# Design review: a nanobody against a Eubacteriales response regulator

Target, a response regulator from Eubacteriales (possibly one domain of it): MYCIAILTDQEQEGQNCAEYIRNYCTEKKVFPLIEIYQNQEQFFGRIRKTVPAVVFLALPGVSGLNAAEHLRSLYPKCGIIWCSDLDFSLHAFRMRIEYFFMKPVEEQKIKEGLSIWFERRNVI

Starting binder, a 116-residue nanobody: QLQLVESGGGLVQAGGSMRLSCAASGSISGFISGWHRQAPGKQRELVAAISDSSTLYDDSVKGRFTISRDNTKNTVYLQMNSLKVEDTAVYYCARTPRHSLFPLYWGQGTQVTVSS

The site on the target ran from Asp87 through a helix bearing Leu90, Phe93 and Arg94, a loop from Arg96 to Glu98 and a strand from Tyr99 to Phe101, to helical residues including Lys109 and Arg120. The nanobody's CDR1, CDR2 and framework Leu46 met the Phe93 helix, while CDR3 reached from there across the loop and strand.

Numbering is sequential along each chain and follows no antibody scheme. All structures and binding outcomes described here were computed, and none was measured. Each mutant was built on and compared with the template, the best design up to that point.

## 1. Leu56Tyr/Phe102Trp

With Leu56Tyr/Phe102Trp, the modelled complex seemed far more loosely bound. In the template, binder Leu56 lay against target Leu90 and Arg94, and binder Phe102 against target Arg120. The mutant could not be placed reliably. Added aromatic bulk may have fitted poorly, but neither mutation was tested alone.

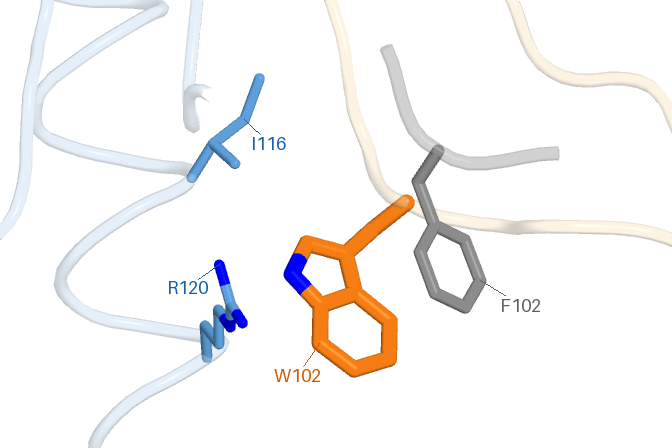
Phe102Trp near target Ile116 and Arg120, with the old side chain gray, the new one orange and target residues blue. These views use one predicted model apiece and draw its polar contacts as dashes; the discussion ignores those that don't recur across predictions.

## 2. His99Lys

The predicted change in binding for His99Lys was a large decrease. Binder His99 had rested against target Tyr99, Phe101 and Lys109 and hydrogen-bonded to the backbone of target Phe100. Lysine gave no dependable pose, perhaps because it brought a full positive charge close to target Lys109.

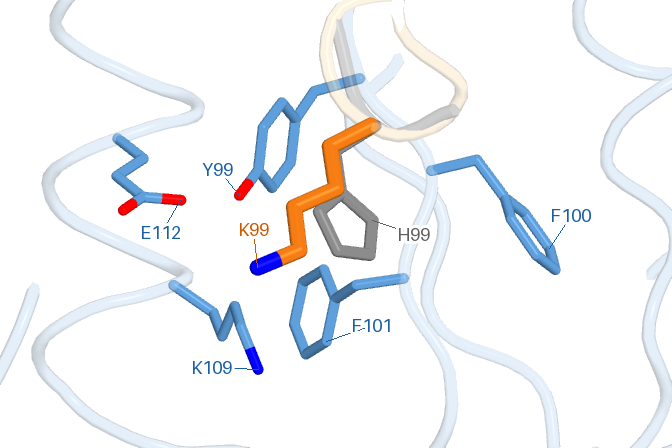
His99Lys with target Tyr99, Phe100, Phe101 and Lys109.

## 3. Ser51Thr/Thr96Asp

Following Ser51Thr/Thr96Asp, predicted affinity fell far below the template's. Binder Ser51 had touched target Leu90, and binder Thr96 target Phe93; the mutant's binding mode was uncertain. Burying a carboxylate against an aromatic ring is generally costly, though the extra methyl at position 51 could also have contributed.

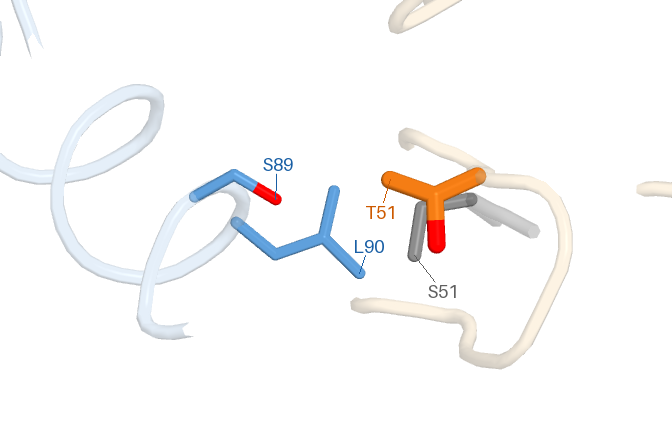
Ser51Thr beside target Ser89 and Leu90.

## 4. Ile50Leu/Leu101Val

The Ile50Leu/Leu101Val mutant was predicted to perform far worse than the template. Binder Ile50 had only grazed target Leu90, whereas binder Leu101 sat among target Ala92, Phe93, Ile97, Tyr99 and Phe100. The shorter valine may have underfilled this pocket, but with paired mutations and no trustworthy pose, that remained an inference.

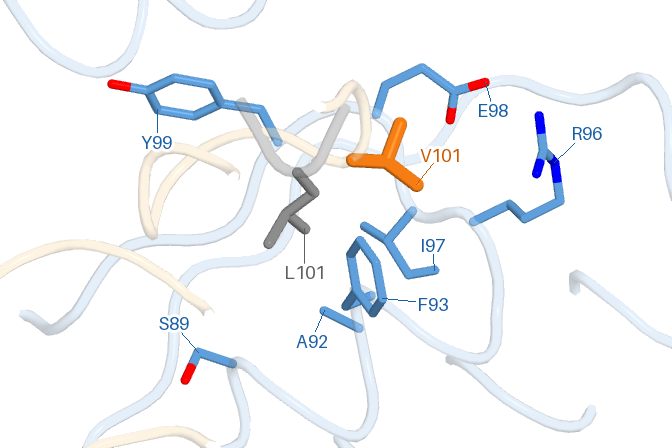
Leu101Val with target Ala92, Phe93, Ile97 and Tyr99.

## 5. Ala49Tyr/Ser54Phe

With Ala49Tyr/Ser54Phe, the computed complex appeared much more loosely bound. Binder Ala49 had sat directly against target Phe93, and binder Ser54 had brushed target Leu90. No convincing pose emerged, possibly because large rings in place of small side chains crowded the helix.

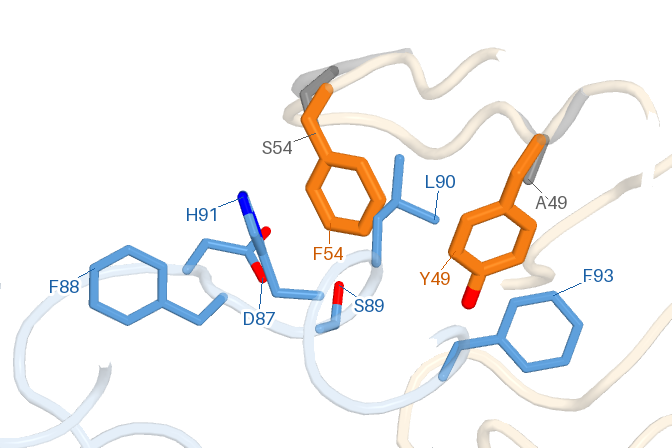
Ala49Tyr/Ser54Phe laid onto the earlier design's pose, near target Asp87, Leu90 and Phe93.

## 6. His99Tyr/Pro103Ile

For His99Tyr/Pro103Ile, predicted binding was essentially unchanged, and the template was kept. The new tyrosine touched only target Tyr99, without the former hydrogen bonds to target Phe100, and binder Leu101 lost its contact with target Tyr99. Isoleucine gave up the proline's contact with target Phe93. Binder His36 and Leu46 gained contacts with target Phe93 and Arg94, respectively, which may have compensated.

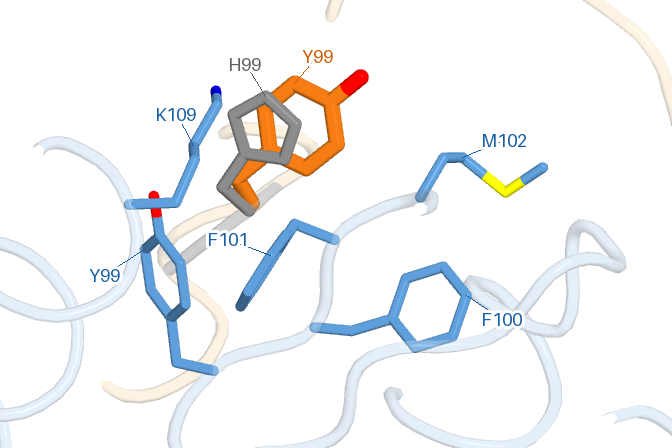
His99Tyr with target Tyr99, Phe100, Phe101 and Lys109.

## 7. Phe102Arg

Following Phe102Arg, predicted affinity rose sharply, and this mutant became the template. Phenylalanine had simply leaned on target Arg120. Arginine kept that contact, lay along target Arg96 and hydrogen-bonded to the backbone of target Arg96 and Ile97.

A long side chain rich in hydrogen-bond donors suits a loop's exposed carbonyls. That benefit apparently outweighed both the like charge of Arg120 and the loss of the salt bridge between binder Asp58 and target Arg94.

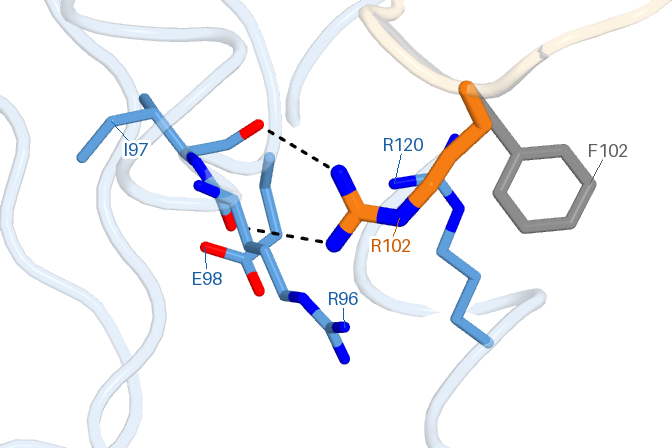
Phe102Arg with target Arg96, Ile97, Glu98 and Arg120.

## 8. Leu101Pro

The Leu101Pro mutant was predicted to fare far worse than the new template. Leucine had occupied the pocket around target Ala92, Phe93 and Ile97, and with proline the binder had no reliable placement. Proline's shorter reach and constrained backbone probably suited this position poorly.

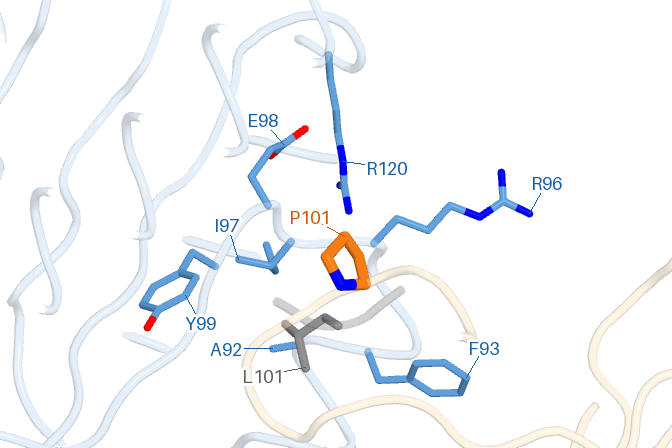
Leu101Pro with target Ala92, Phe93, Ile97 and Tyr99.

## 9. Pro103Lys

With Pro103Lys, the modelled complex seemed far less tightly bound. Lysine lost the proline's contact with target Phe93 and found no steady partner. Binder His36 and Leu104 now met target Phe93, and binder Leu46 met target Arg94, but binder Leu101 lost target Tyr99 and Phe100. Isoleucine had also given up Phe93 in mutant 6 without a net penalty, so the added charge or the disturbance of Leu101 seemed a likelier cause.

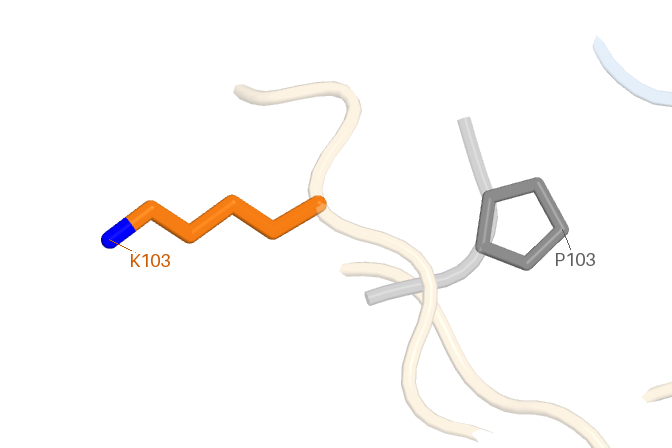
Pro103Lys, with the old binder laid onto the new pose and no target residue close enough to draw.

## 10. Ser54Gly/Arg102Ala

The computed effect of Ser54Gly/Arg102Ala was a decrease in binding. Alanine lost the hydrogen bonds to target Arg96 and Ile97 and scarcely reached target Arg120, a plausible source of the decline. Glycine, like serine, only skimmed target Leu90, while binder Ser53 exchanged its hydrogen bond to target Asp87 for simple packing.

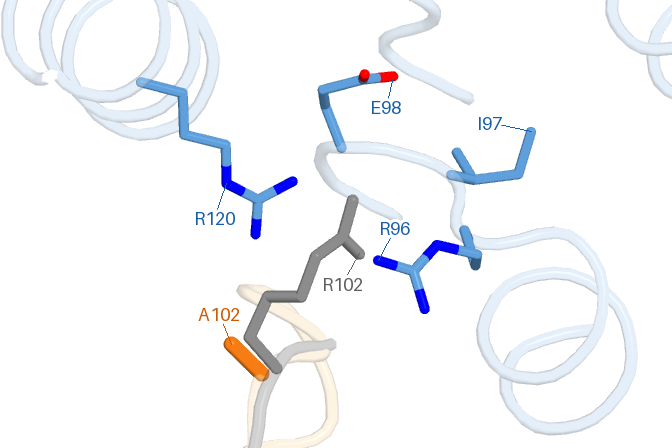
Arg102Ala with target Arg96, Ile97, Glu98 and Arg120.

## 11. Arg98Val

Following Arg98Val, predicted affinity stayed near the template's, and the mutation was not carried forward. Both side chains made only glancing contact with target Ser89 and Phe100, suggesting that binder position 98 contributed little in this template.

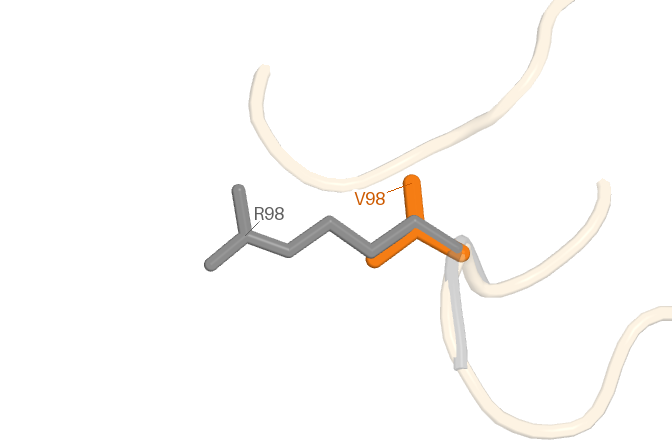
Arg98Val, with no target residue near enough to draw.

## 12. Arg102Ala

The Arg102Ala mutant was predicted to perform far worse than the template. The hydrogen bonds to the target loop disappeared again, with no contact changes elsewhere, which supported a direct role for the arginine. The penalty exceeded that of mutant 10, hinting that Ser54Gly had softened the loss there.

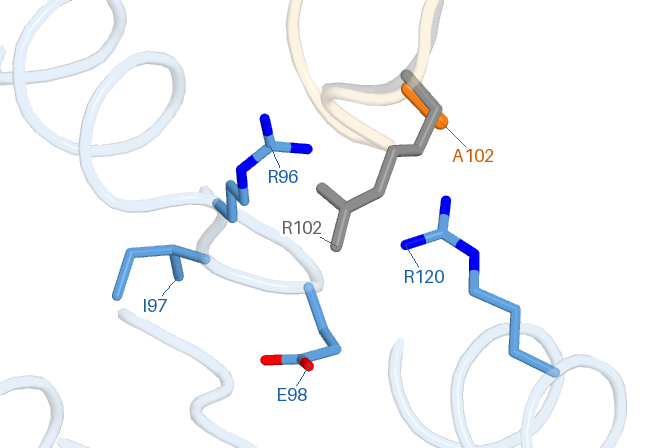
Arg102Ala beside target Arg96, Ile97, Glu98 and Arg120.

## 13. Ser54Gly/His99Gln

With Ser54Gly/His99Gln, the modelled complex seemed more tightly bound, and both mutations joined Phe102Arg in the template. Glutamine kept the backbone pairing with target Phe100, packed against that residue in place of target Phe101, and added hydrogen bonds to target Tyr99 and Lys109. Its neutral amide can both donate and accept, which suits such neighbours.

Binder Gly54 still hardly touched target Leu90. At target Asp87, binder Ser53 traded its hydrogen bond for packing and binder Arg98 gained a salt bridge. The improvement could not be assigned to either mutation alone.

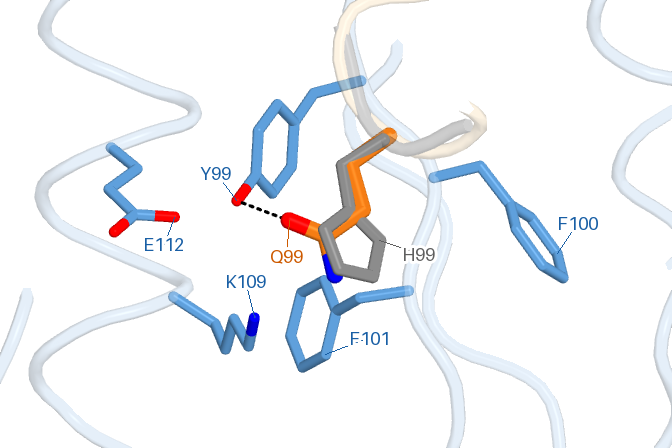
His99Gln with target Tyr99, Phe100, Phe101 and Lys109.

## 14. Ser29Thr/Leu101Pro

The predicted change for Ser29Thr/Leu101Pro was a large loss of binding. Binder position 29 had no lasting target contact before or after. Proline retained target Ile97 but lost Ala92, Phe93 and Phe100, and binder Gln99 lost its hydrogen bonds to target Tyr99 and Lys109, suggesting a disturbance that spread along CDR3.

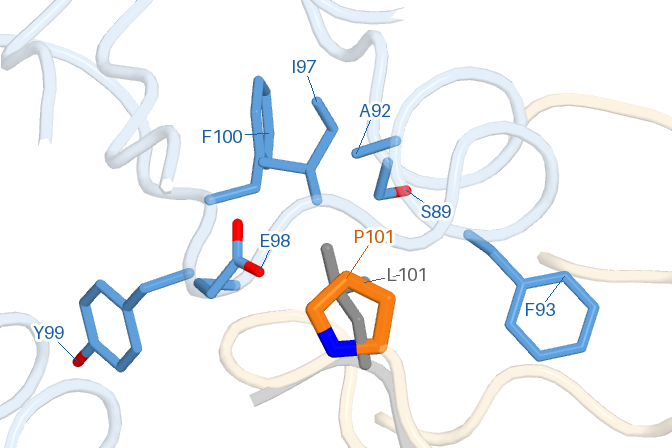
Leu101Pro with target Ala92, Phe93, Ile97 and Phe100.

## 15. Leu101Pro

Following Leu101Pro alone, predicted affinity dropped steeply from the template's. Proline touched target Ala92 and Phe93 but no longer Ile97 or Phe100, and binder Gln99 lost the same hydrogen bonds. This mutation therefore sufficed for a large penalty without Ser29Thr.

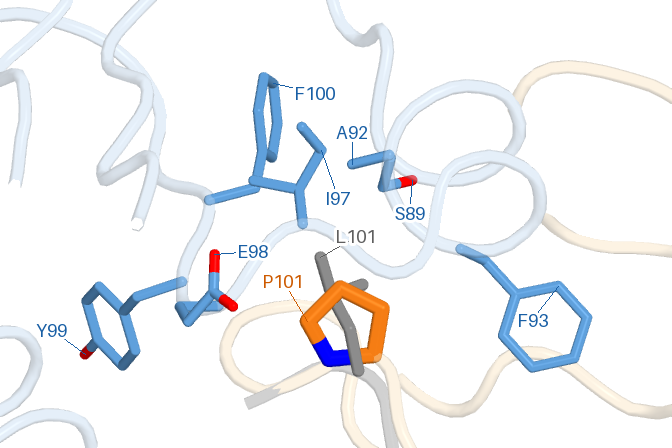
Leu101Pro among target Ala92, Phe93, Ile97 and Phe100.

## 16. Leu104Pro

The Leu104Pro mutant was computed to do much worse than the template. Neither side chain held a steady target contact, so the contacts did not explain the result. Proline may have distorted the base of CDR3.

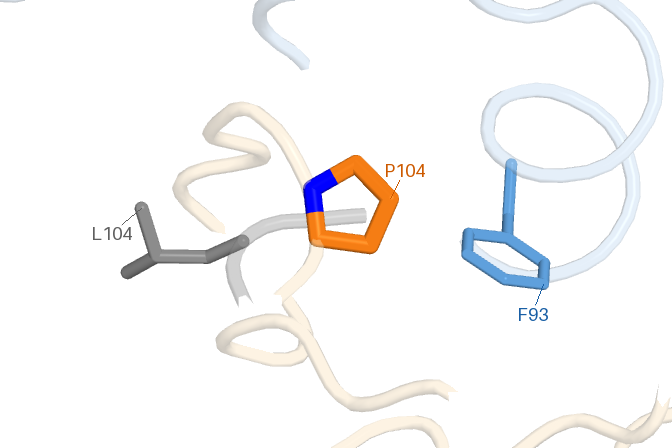
Leu104Pro near target Phe93, with the old binder laid onto the new pose.

## 17. Ser100Arg/Leu101Pro

With Ser100Arg/Leu101Pro, the predicted complex looked far more loosely bound. Binder position 100 exchanged a backbone hydrogen bond with target Arg120 for contact with target Ile116, and proline lost the leucine's contact with target Phe100. Binder Gln99 stopped packing against target Phe100 and Lys109, and binder Arg102 lost its bond to target Arg96. A new contact between binder Arg98 and target Ser89 evidently did not compensate.

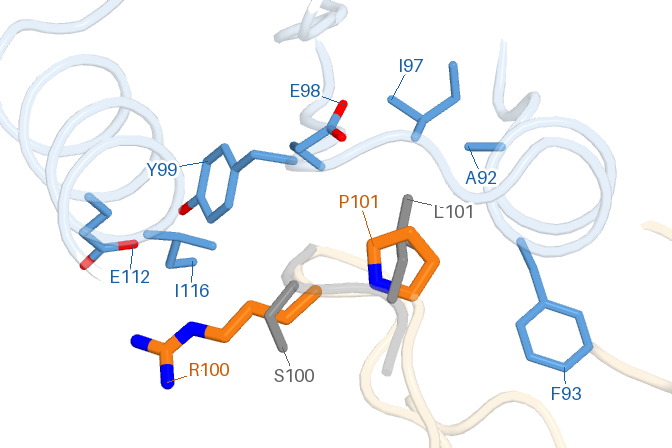
Ser100Arg/Leu101Pro with target Ala92, Phe93, Ile97 and Ile116.

## 18. Ser51Tyr/Leu101Pro

For Ser51Tyr/Leu101Pro, computed binding decreased greatly. Tyrosine reached target Ser89 as well as Leu90, but proline touched only target Ile97 and Glu98. Binder Ser53 lost target Asp87, and binder Gln99 again lost its bonds to target Tyr99 and Lys109. Since proline alone carried a large penalty, the tyrosine's own effect remained unclear.

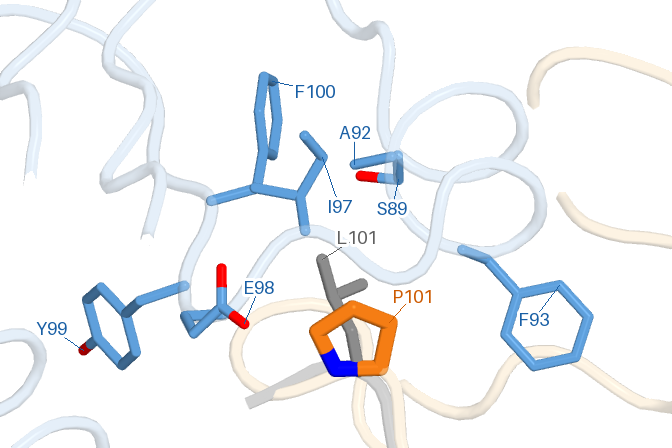
Leu101Pro with target Phe93, Ile97, Glu98 and Phe100.

## 19. Leu101Pro/Leu104Pro

Following Leu101Pro/Leu104Pro, expected affinity lay far below the template's. Binder Leu101 had filled the pocket beside target Phe93, while binder Leu104 had no stable partner. The mutant yielded no credible pose, consistent with the penalty of each proline separately.

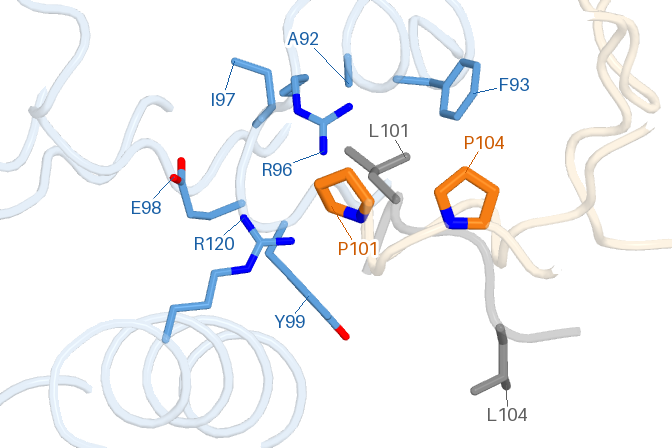
Leu101Pro/Leu104Pro with target Ala92, Phe93, Ile97 and Tyr99.

## The final design and what the target favors

The best design was mutant 13, carrying Ser54Gly/His99Gln/Phe102Arg. It was predicted to bind far better than the starting nanobody, with a confidently modelled interface.

Final sequence: QLQLVESGGGLVQAGGSMRLSCAASGSISGFISGWHRQAPGKQRELVAAISDSGTLYDDSVKGRFTISRDNTKNTVYLQMNSLKVEDTAVYYCARTPRQSLRPLYWGQGTQVTVSS

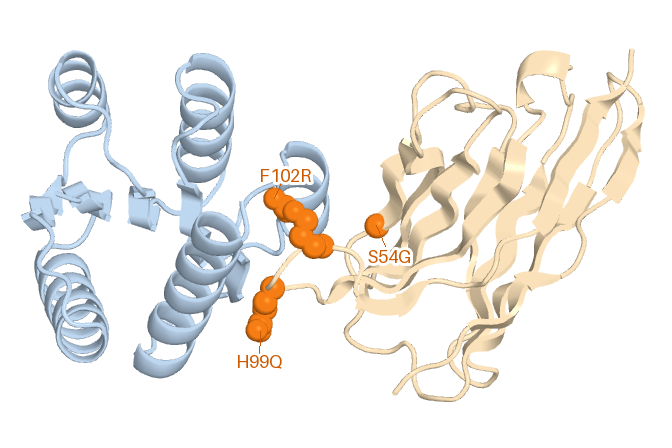
The whole final complex, with the target pale blue, the binder pale orange and side chains that differ from the start as orange spheres.

The predictions favored a hydrophobic centre bordered by hydrogen bonds, with CDR3 supplying the key side chains. Binder position 101 was best served by leucine, spanning target Ala92, Phe93, Ile97 and Phe100. Position 102 favored arginine, which reached the backbone of target Arg96 and Ile97 and gave the clearest isolated gain. At position 99, neutral glutamine bonded to target Tyr99 and Lys109, although its benefit was seen only together with glycine at 54.

Binder Ile32, Leu46, Ala49, Ser51 and Thr96 covered the target's Leu90 and Phe93 patch with small or aliphatic side chains, and binder Leu56 met target Arg94. Paired mutations argued tentatively against added bulk or charge along this helix, and against valine at binder position 101. The predictions most clearly favored avoiding lysine at binder positions 99 and 103, alanine at 102, and proline at 101 or 104.